The target is a PemK/MazF family toxin from a type II toxin-antitoxin system of Bacillota. Its binding site includes a helix that displays hydrophobic side chains beside a row of aspartates, with polar and charged residues on neighboring segments.

Target sequence: MKQSRVLFNQGDIVSIDFNPTKGHEQAGRRPAVVVSNEDYQKNIGMCLVCPITNTIREYPTHVILDDRTYTTGCVLCEQLRAIDPSARNTNFVEKMPFDLIDEVLDIIDSFFEVA

The starting design is a helical minibinder of 70 residues: MTLAEAEALHEFIKRLVKNDALSIDQTEIAIARLQAAGMEANRRGDDAVEALIFRILRILRPYLKRKRAQ

Here is the predicted structure of the unmutated complex.
Amino acid sequence: MKQSRVLFNQGDIVSIDFNPTKGHEQAGRRPAVVVSNEDYQKNIGMCLVCPITNTIREYPTHVILDDRTYTTGCVLCEQLRAIDPSARNTNFVEKMPFDLIDEVLDIIDSFFEVA
Amino acid sequence: MTLAEAEALHEFIKRLVKNDALSIDQTEIAIARLQAAGMEANRRGDDAVEALIFRILRILRPYLKRKRAQ
Repeated sequence: MKQSRVLFNQGDIVSIDFNPTKGHEQAGRRPAVVVSNEDYQKNIGMCLVCPITNTIREYPTHVILDDRTYTTGCVLCEQLRAIDPSARNTNFVEKMPFDLIDEVLDIIDSFFEVA
Repeated sequence: MTLAEAEALHEFIKRLVKNDALSIDQTEIAIARLQAAGMEANRRGDDAVEALIFRILRILRPYLKRKRAQ
């Protein structure tokens, strides 16, 4: 099978359908930030995303958005998940400022550090 | 920075990290300069340069953490 034709950049805030969901995970149409790179998307045909919620808490794994974005709330780095953007009606919204996405990526990297 | 410059820097940084050729201070300076360049690439919408800068930072930030832990 050839590469996927749907590409989003790291740091793109997208609108995505998260139906159906289990437990306490975000449901319905919600914003999320793309954290996977273009090579991953081309080769795998999927995106890794972190949902964005309007419930703001100061948690070590959350990144709070500021007034540089129209999207409000915080990024839930710990709720990283794979989605098929063509299957989930995924639309581009805006780019996340570089420093915020750099922080998101750094937090995600920390999940995989060997103690 | 241009795409060609970012590509060359990416290869250069990979070699420096592989050979453990950067001090803590040099690594910190490189990260700070790349953060600034990334913000500039983001502001002007240069997706290709921005993506390469992310890749370089994902090499340097774990490297800095390892050096500090030594």

All structures and binding outcomes here are computed predictions, not measurements. Every mutation is in the binder, and target residues are always labelled as such. Each variant is built from and compared with the best design so far, called the reference.

## Trial 1: Gln35Lys

Q: Gln35, on the binder's second helix, rests against target Phe98. Is the Gln35Lys version predicted to be a better binder than the starting design?

A: No, they are predicted to be on par. Lys35 only grazes target Phe98 and Asp102, and binder Lys65 loses its salt bridge to target Asp106. The added charge apparently finds no firm partner.

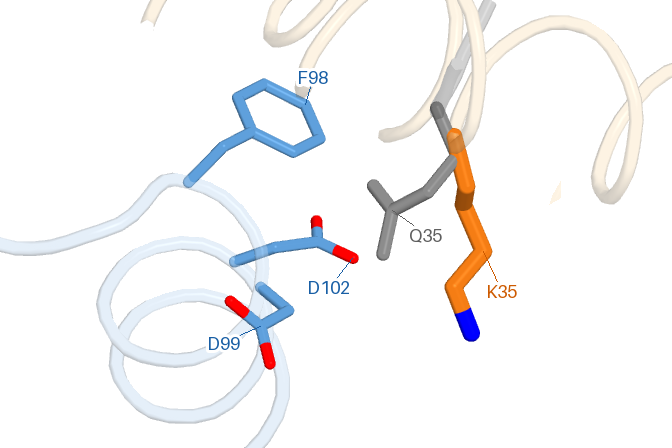
Gln35Lys near target Phe98, Asp99 and Asp102, with the old side chain gray, the new one orange and target residues blue. Here and below, any dashes link polar atoms that lie close in one sampled model; the text counts only contacts that most of the models share.

## Trial 2: Gln35Leu

Q: Gln35Leu makes the same neighbor of target Phe98 hydrophobic. Is it expected to increase affinity?

A: No; no change is expected. Leu35 lies against target Phe98 and Asp102. A nonpolar group may suit the ring but not the carboxylate, leaving no net benefit.

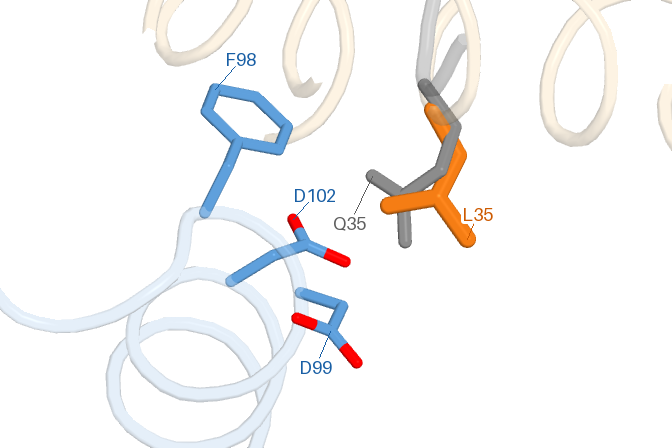
Gln35Leu with target Phe98, Asp99 and Asp102.

## Trial 3: Gln35Glu

Q: Gln35Glu replaces the amide beside target Phe98 with an acid. Does predicted binding go up, go down or stay flat?

A: Down. The variant cannot be placed reliably on the target, so its contacts are unknown. Repulsion from nearby target Asp99 and Asp102 is plausible, since neutral and positive side chains are tolerated here.

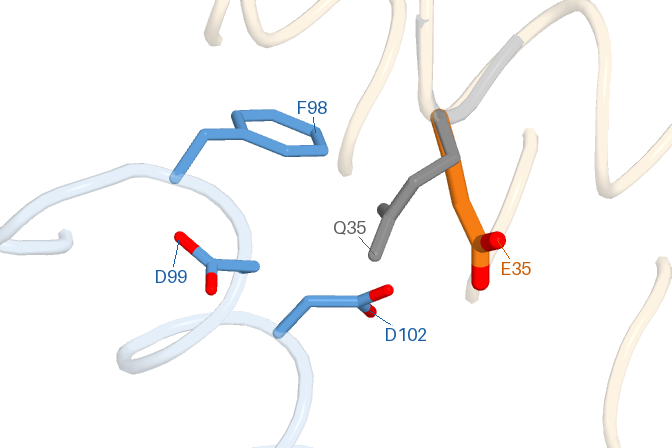
Gln35Glu, overlaid on the reference pose, with target Phe98, Asp99 and Asp102.

## Trial 4: Ile53Trp

Q: Ile53, on the binder's third helix, also touches target Phe98. True or false: Ile53Trp would cost some predicted binding.

A: True, binding is predicted to weaken. No dependable bound arrangement emerges, but the bulky indole may not fit where isoleucine does. The starting design remains the reference.

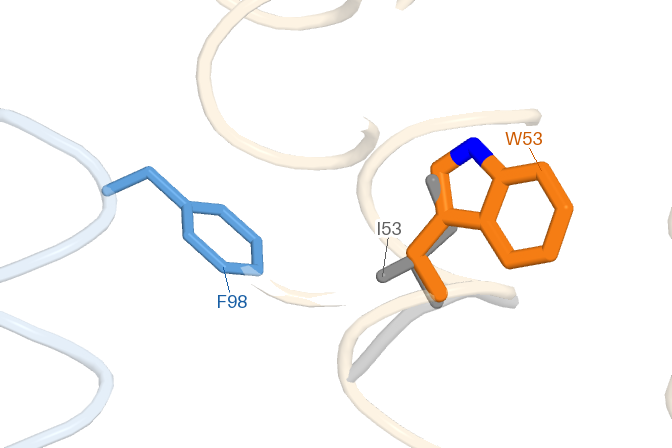
Ile53Trp, overlaid on the reference pose, with target Phe98.

## Trial 5: Arg61Lys

Q: Arg61, farther along the third helix, forms a salt bridge with target Asp102. Does Arg61Lys give a better predicted binder than the reference?

A: Yes, it is predicted to be far better. Lys61 bridges target Asp102 and Asp106 and nestles against the latter. Binder Asn42 gains contact with target Pro97, while binder Gln35 leaves target Phe98 and binder Lys65 loses target Asp106. The charge is unchanged, so lysine's compact tip probably fits better between the aspartates. This variant becomes the reference.

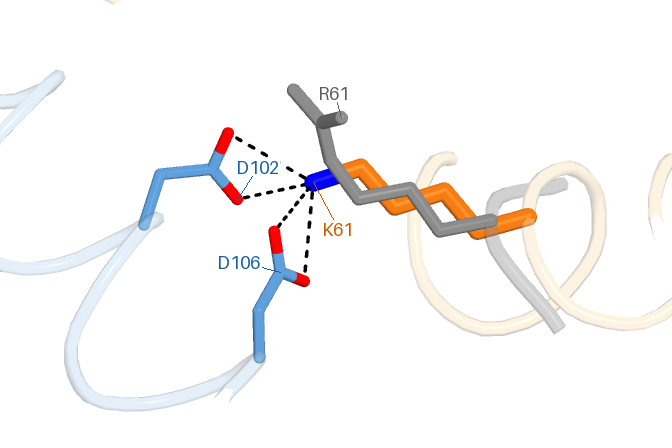
Arg61Lys with target Asp102 and Asp106.

## Trial 6: Phe54Leu

Q: Phe54, on the third helix, spreads across target Gln10, Phe98, Ile101, Asp102 and Leu105. Is Phe54Leu expected to increase affinity?

A: Yes, an increase is expected. Leu54 has a smaller footprint, centered on target Phe98 and Leu105. It may preserve the useful hydrophobic packing while relieving crowding by the ring. Phe54Leu joins Arg61Lys in the reference.

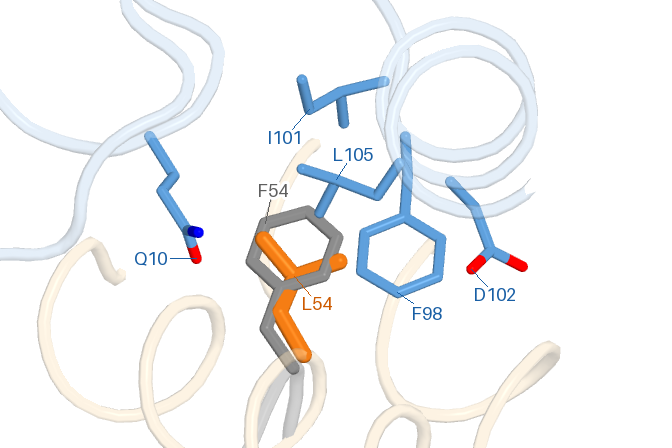
Phe54Leu with target Gln10, Phe98, Ile101, Asp102 and Leu105.

## Trial 7: Ser23Thr, Gln35Glu, Arg55Lys, Ile59Lys

Q: Binder Gln35 now hydrogen-bonds to target Asp102, and third-helix Arg55 pairs with target Asp39. Binder Ser23, in a loop, and Ile59, on the third helix, make no lasting target contact. Up, down or flat: how do Ser23Thr, Gln35Glu, Arg55Lys and Ile59Lys together affect modelled binding?

A: Down, by a large margin. Glu35 puts negative charge close to target Asp102, Lys55 keeps the salt bridge, and Thr23 and Lys59 stay off the interface. Repulsion would agree with trial 3, though the loss cannot be assigned to any one mutation.

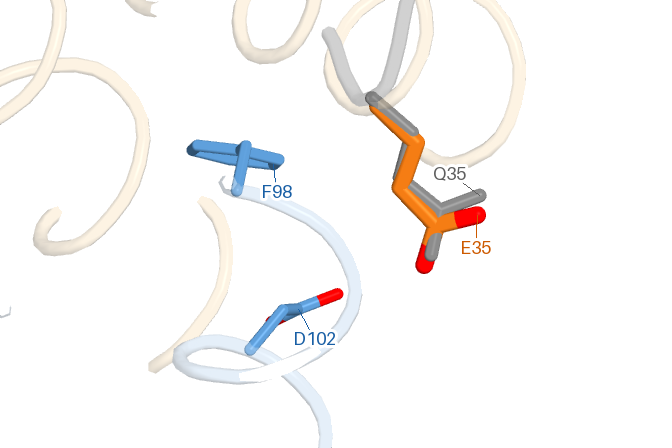
Gln35Glu with target Phe98 and Asp102.

## Trial 8: Ala51Asn

Q: Ala51, on the third helix, has no consistent contact with the target. True or false: Ala51Asn would reduce predicted binding.

A: False; binding is predicted to hold steady. Asn51 reaches target Asn9 and hydrogen-bonds to it, perhaps only replacing bonds that both amides would make with water. The reference keeps alanine.

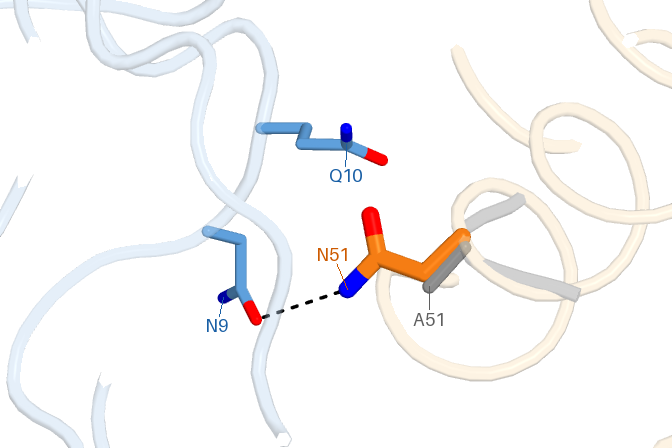
Ala51Asn with target Asn9 and Gln10.

## Trial 9: Leu57Phe

Q: Leu57, on the third helix, sits against target Phe98. Is the Leu57Phe version predicted to outperform the reference?

A: No, it is predicted to be a far poorer binder. Phe57 touches target Phe98 and Asp102, and binder Leu54 reaches target Gln10. Binder Gln35 trades its hydrogen bond to target Asp102 for contact with target Phe98. The larger ring likely crowds the aspartate and disturbs its polar surroundings.

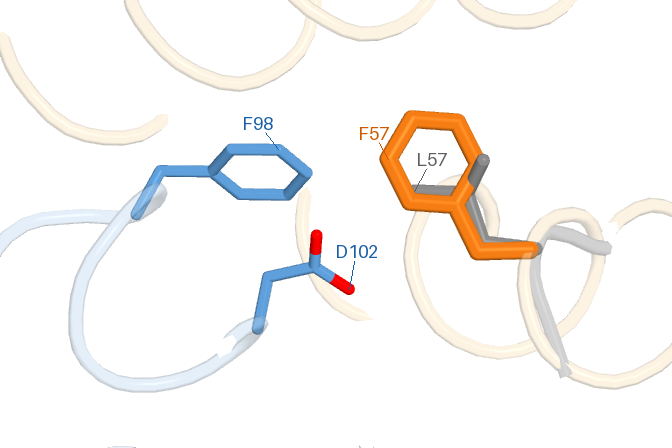
Leu57Phe with target Phe98 and Asp102.

## Trial 10: Glu50Val

Q: Glu50, early in the third helix, forms a salt bridge with target Lys95 and leans on target Phe98. Is Glu50Val expected to raise affinity?

A: No; a decrease is expected. Val50 still meets target Phe98, but the salt bridge disappears and binder Asn42 loses target Pro97. Valine may be too short to engage target Lys95, and its branching near the backbone is less favorable in a helix.

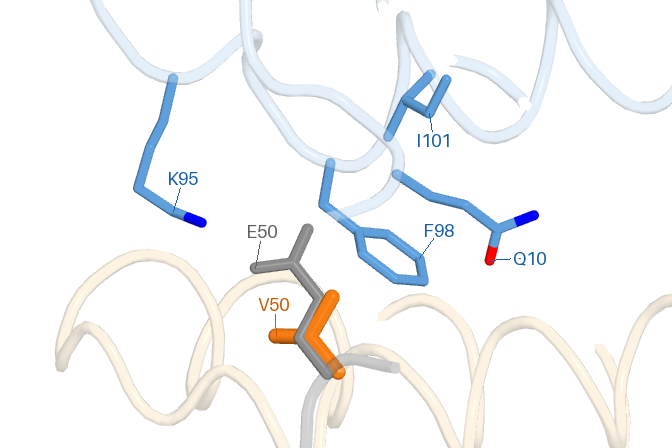
Glu50Val with target Gln10, Lys95, Phe98 and Ile101.

## Trial 11: Arg55Lys

Q: Binder Arg55 pairs with target Asp39. Up, down or flat: what does Arg55Lys alone do to computed binding?

A: Flat. Lys55 makes the same salt bridge, suggesting that either long, positive side chain serves. The reference is unchanged.

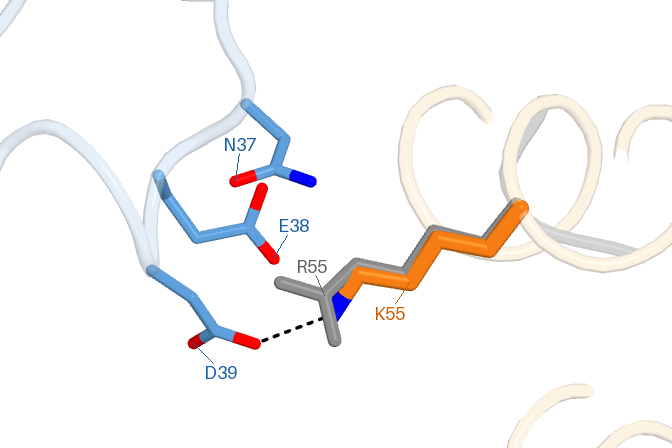
Arg55Lys with target Asn37, Glu38 and Asp39.

## Trial 12: Phe12Glu, Ala51Asn, Leu52Val, Arg55Lys

Q: Binder Phe12, on the first helix, and Ala51 and Leu52, on the third, lack stable target contacts, while Arg55 pairs with target Asp39. True or false: combining Phe12Glu, Ala51Asn, Leu52Val and Arg55Lys would cost predicted binding.

A: False; a gain is predicted. Asn51 hydrogen-bonds to target Asn9, Lys55 retains the salt bridge, and Glu12 and Val52 do not engage the target. Ala51Asn and Arg55Lys are each neutral alone, so the contacts do not explain the gain, and no single mutation earns the credit. All four enter the reference.

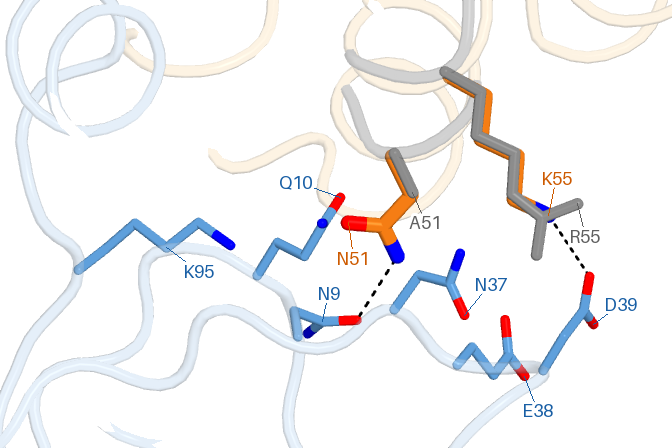
Arg55Lys and Ala51Asn with target Asn9, Gln10, Asn37, Glu38, Asp39 and Lys95.

## Trial 13: Asn42Met

Q: Asn42, on the second helix, hydrogen-bonds to the backbone of target Met96 and touches target Pro97 and Phe98. Does Asn42Met make a better predicted binder?

A: No, a poorer one is predicted. Met42 keeps the packing but loses the hydrogen bond. Binder Asp47 also loses its hold on target Asn9 and its salt bridge to target Lys95, which it now simply touches. The amide probably anchors this end of the interface.

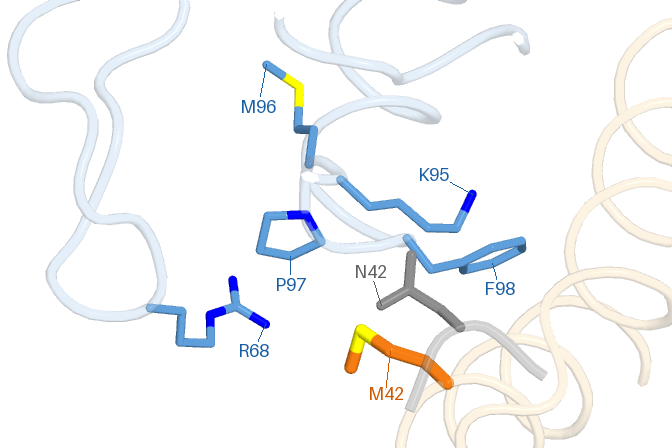
Asn42Met with target Arg68, Lys95, Met96, Pro97 and Phe98.

## Trial 14: Leu57Gln

Q: Leu57Gln replaces a hydrophobic partner of target Phe98 with a polar one. Is affinity expected to rise?

A: No; it is expected to fall. Gln57 merely brushes target Phe98 and Asp102. Binder Gln35 loses its hydrogen bond to target Asp102, and binder Lys55 its salt bridge to target Asp39. Poorer cover for the aromatic ring likely loosens the fit.

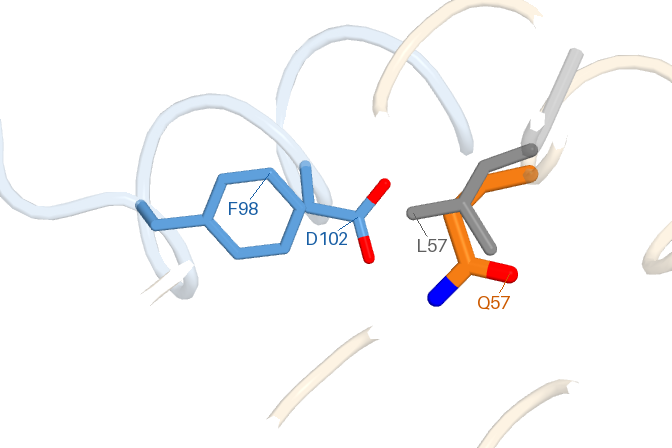
Leu57Gln with target Phe98 and Asp102.

## Trial 15: Asp47Gln

Q: Asp47, near the start of the third helix, hydrogen-bonds to target Asn9 and forms a salt bridge with target Lys95. With Asp47Gln, is predicted binding up, down or flat?

A: Flat. Gln47 touches both residues and hydrogen-bonds to target Lys95, while binder Leu54 slips off target Leu105. A neutral polar contact seems able to replace the charged one. Asp47 stays in the reference.

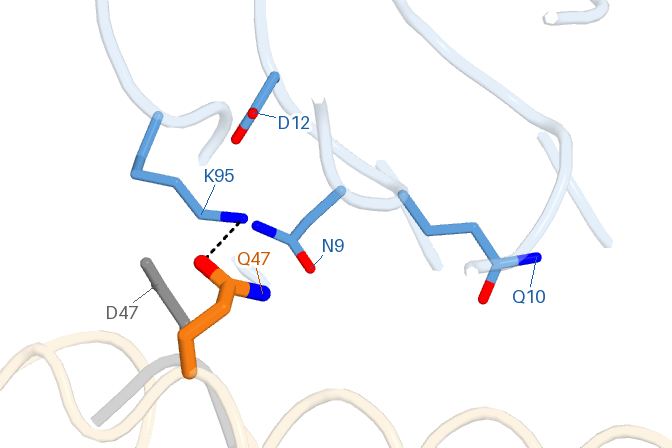
Asp47Gln with target Asn9, Gln10, Asp12 and Lys95.

## Trial 16: Leu57Val

Q: Leu57Val shortens a side chain lying against target Phe98 while keeping it hydrophobic. True or false: some predicted binding would be lost.

A: True, a loss is predicted. Val57 scarcely reaches target Phe98 and Asp102. Binder Asn42 also loses target Phe98, and binder Asp47 loses target Asn9. Together with the phenylalanine and glutamine results, this suggests that size matters here as well as hydrophobicity.

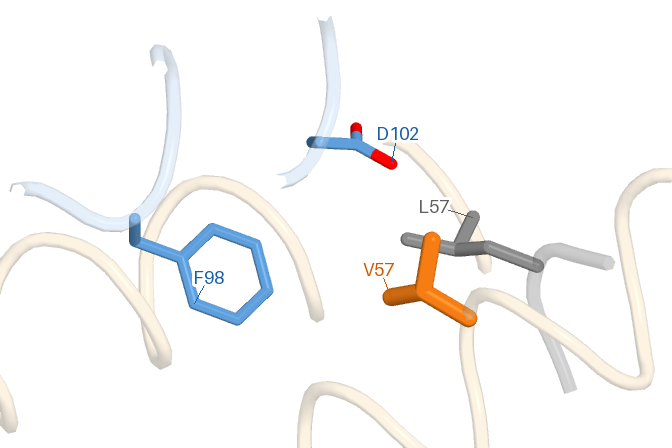
Leu57Val with target Phe98 and Asp102.

## Trial 17: Glu50Tyr

Q: In the current reference, binder Glu50 touches target Phe98 but no longer bridges to target Lys95. Is the Glu50Tyr version predicted to bind better?

A: No, the predictions are on par. Tyr50 lies along target Lys95, Phe98 and Ile101 and hydrogen-bonds to the backbone of target Met96. Binder Asn42 shifts its hydrogen bond to the backbone of target Phe98, and binder Asp47 leaves target Asn9. Tyrosine has the reach valine lacks, but its gains may be offset by these rearrangements. The reference keeps Glu50.

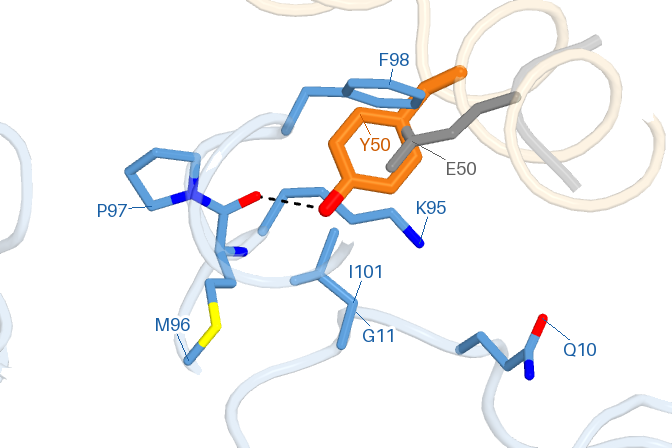
Glu50Tyr with target Gln10, Gly11, Lys95, Met96, Pro97, Phe98 and Ile101.

## Trial 18: Lys55His

Q: Binder Lys55 forms a salt bridge with target Asp39. Is Lys55His expected to increase affinity?

A: No; a decrease is expected. His55 loses the bridge and only skims target Gln10 and Asn37. Shorter and mostly uncharged at neutral pH, histidine probably cannot do the job that lysine and arginine share.

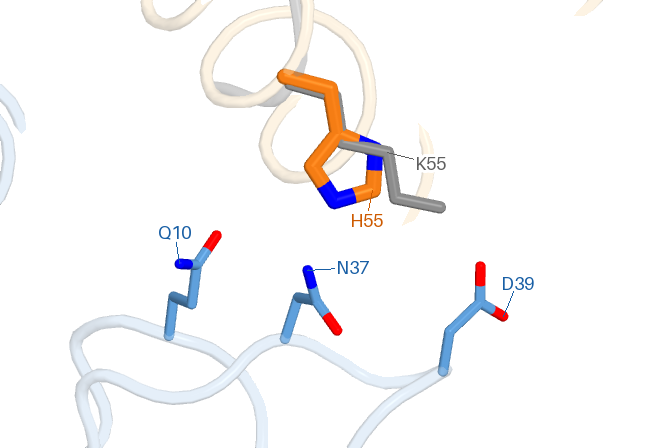
Lys55His with target Gln10, Asn37 and Asp39.

## What the predictions favor

The best design is that of trial 12, predicted to bind far better than the start. It carries Phe12Glu, Ala51Asn, Leu52Val, Phe54Leu, Arg55Lys and Arg61Lys.

Its sequence: MTLAEAEALHEEIKRLVKNDALSIDQTEIAIARLQAAGMEANRRGDDAVENVILKILRILKPYLKRKRAQ

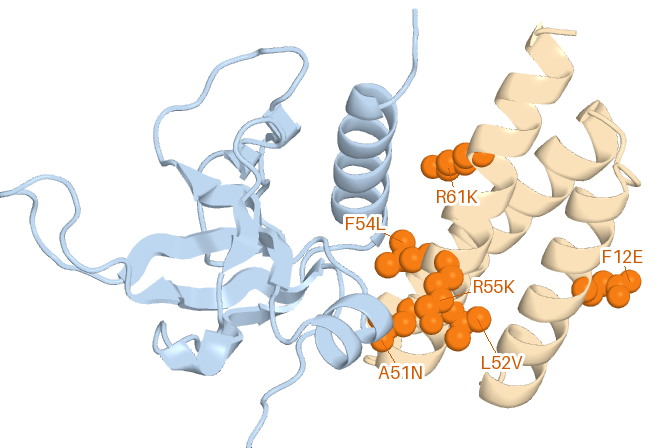
The whole final complex, with the target pale blue, the binder pale orange and side chains that differ from the start as orange spheres.

The predictions favor a snug hydrophobic cradle for target Phe98, built from binder Met39, Ile53, Leu54 and Leu57. Fit appears to matter more than bulk: leucine beats phenylalanine at 54 and 57, and isoleucine beats tryptophan at 53.

Beside this cradle, they favor long, positive side chains facing the target's acids. Binder Lys61, between target Asp102 and Asp106, does far better than arginine. Binder Arg58 also engages those aspartates and target Asp109, and binder Lys65 meets target Glu113, though neither position is varied. At binder position 55, lysine or arginine suits target Asp39.

Among the binder's other contacts, the predictions favor Asn42 for bonding to the target backbone. They accept aspartate or glutamine at 47, glutamate or tyrosine at 50, and glutamine, leucine or lysine at 35. They disfavor glutamate at 35, methionine at 42, valine at 50, histidine at 55, and a larger, smaller or polar replacement for Leu57.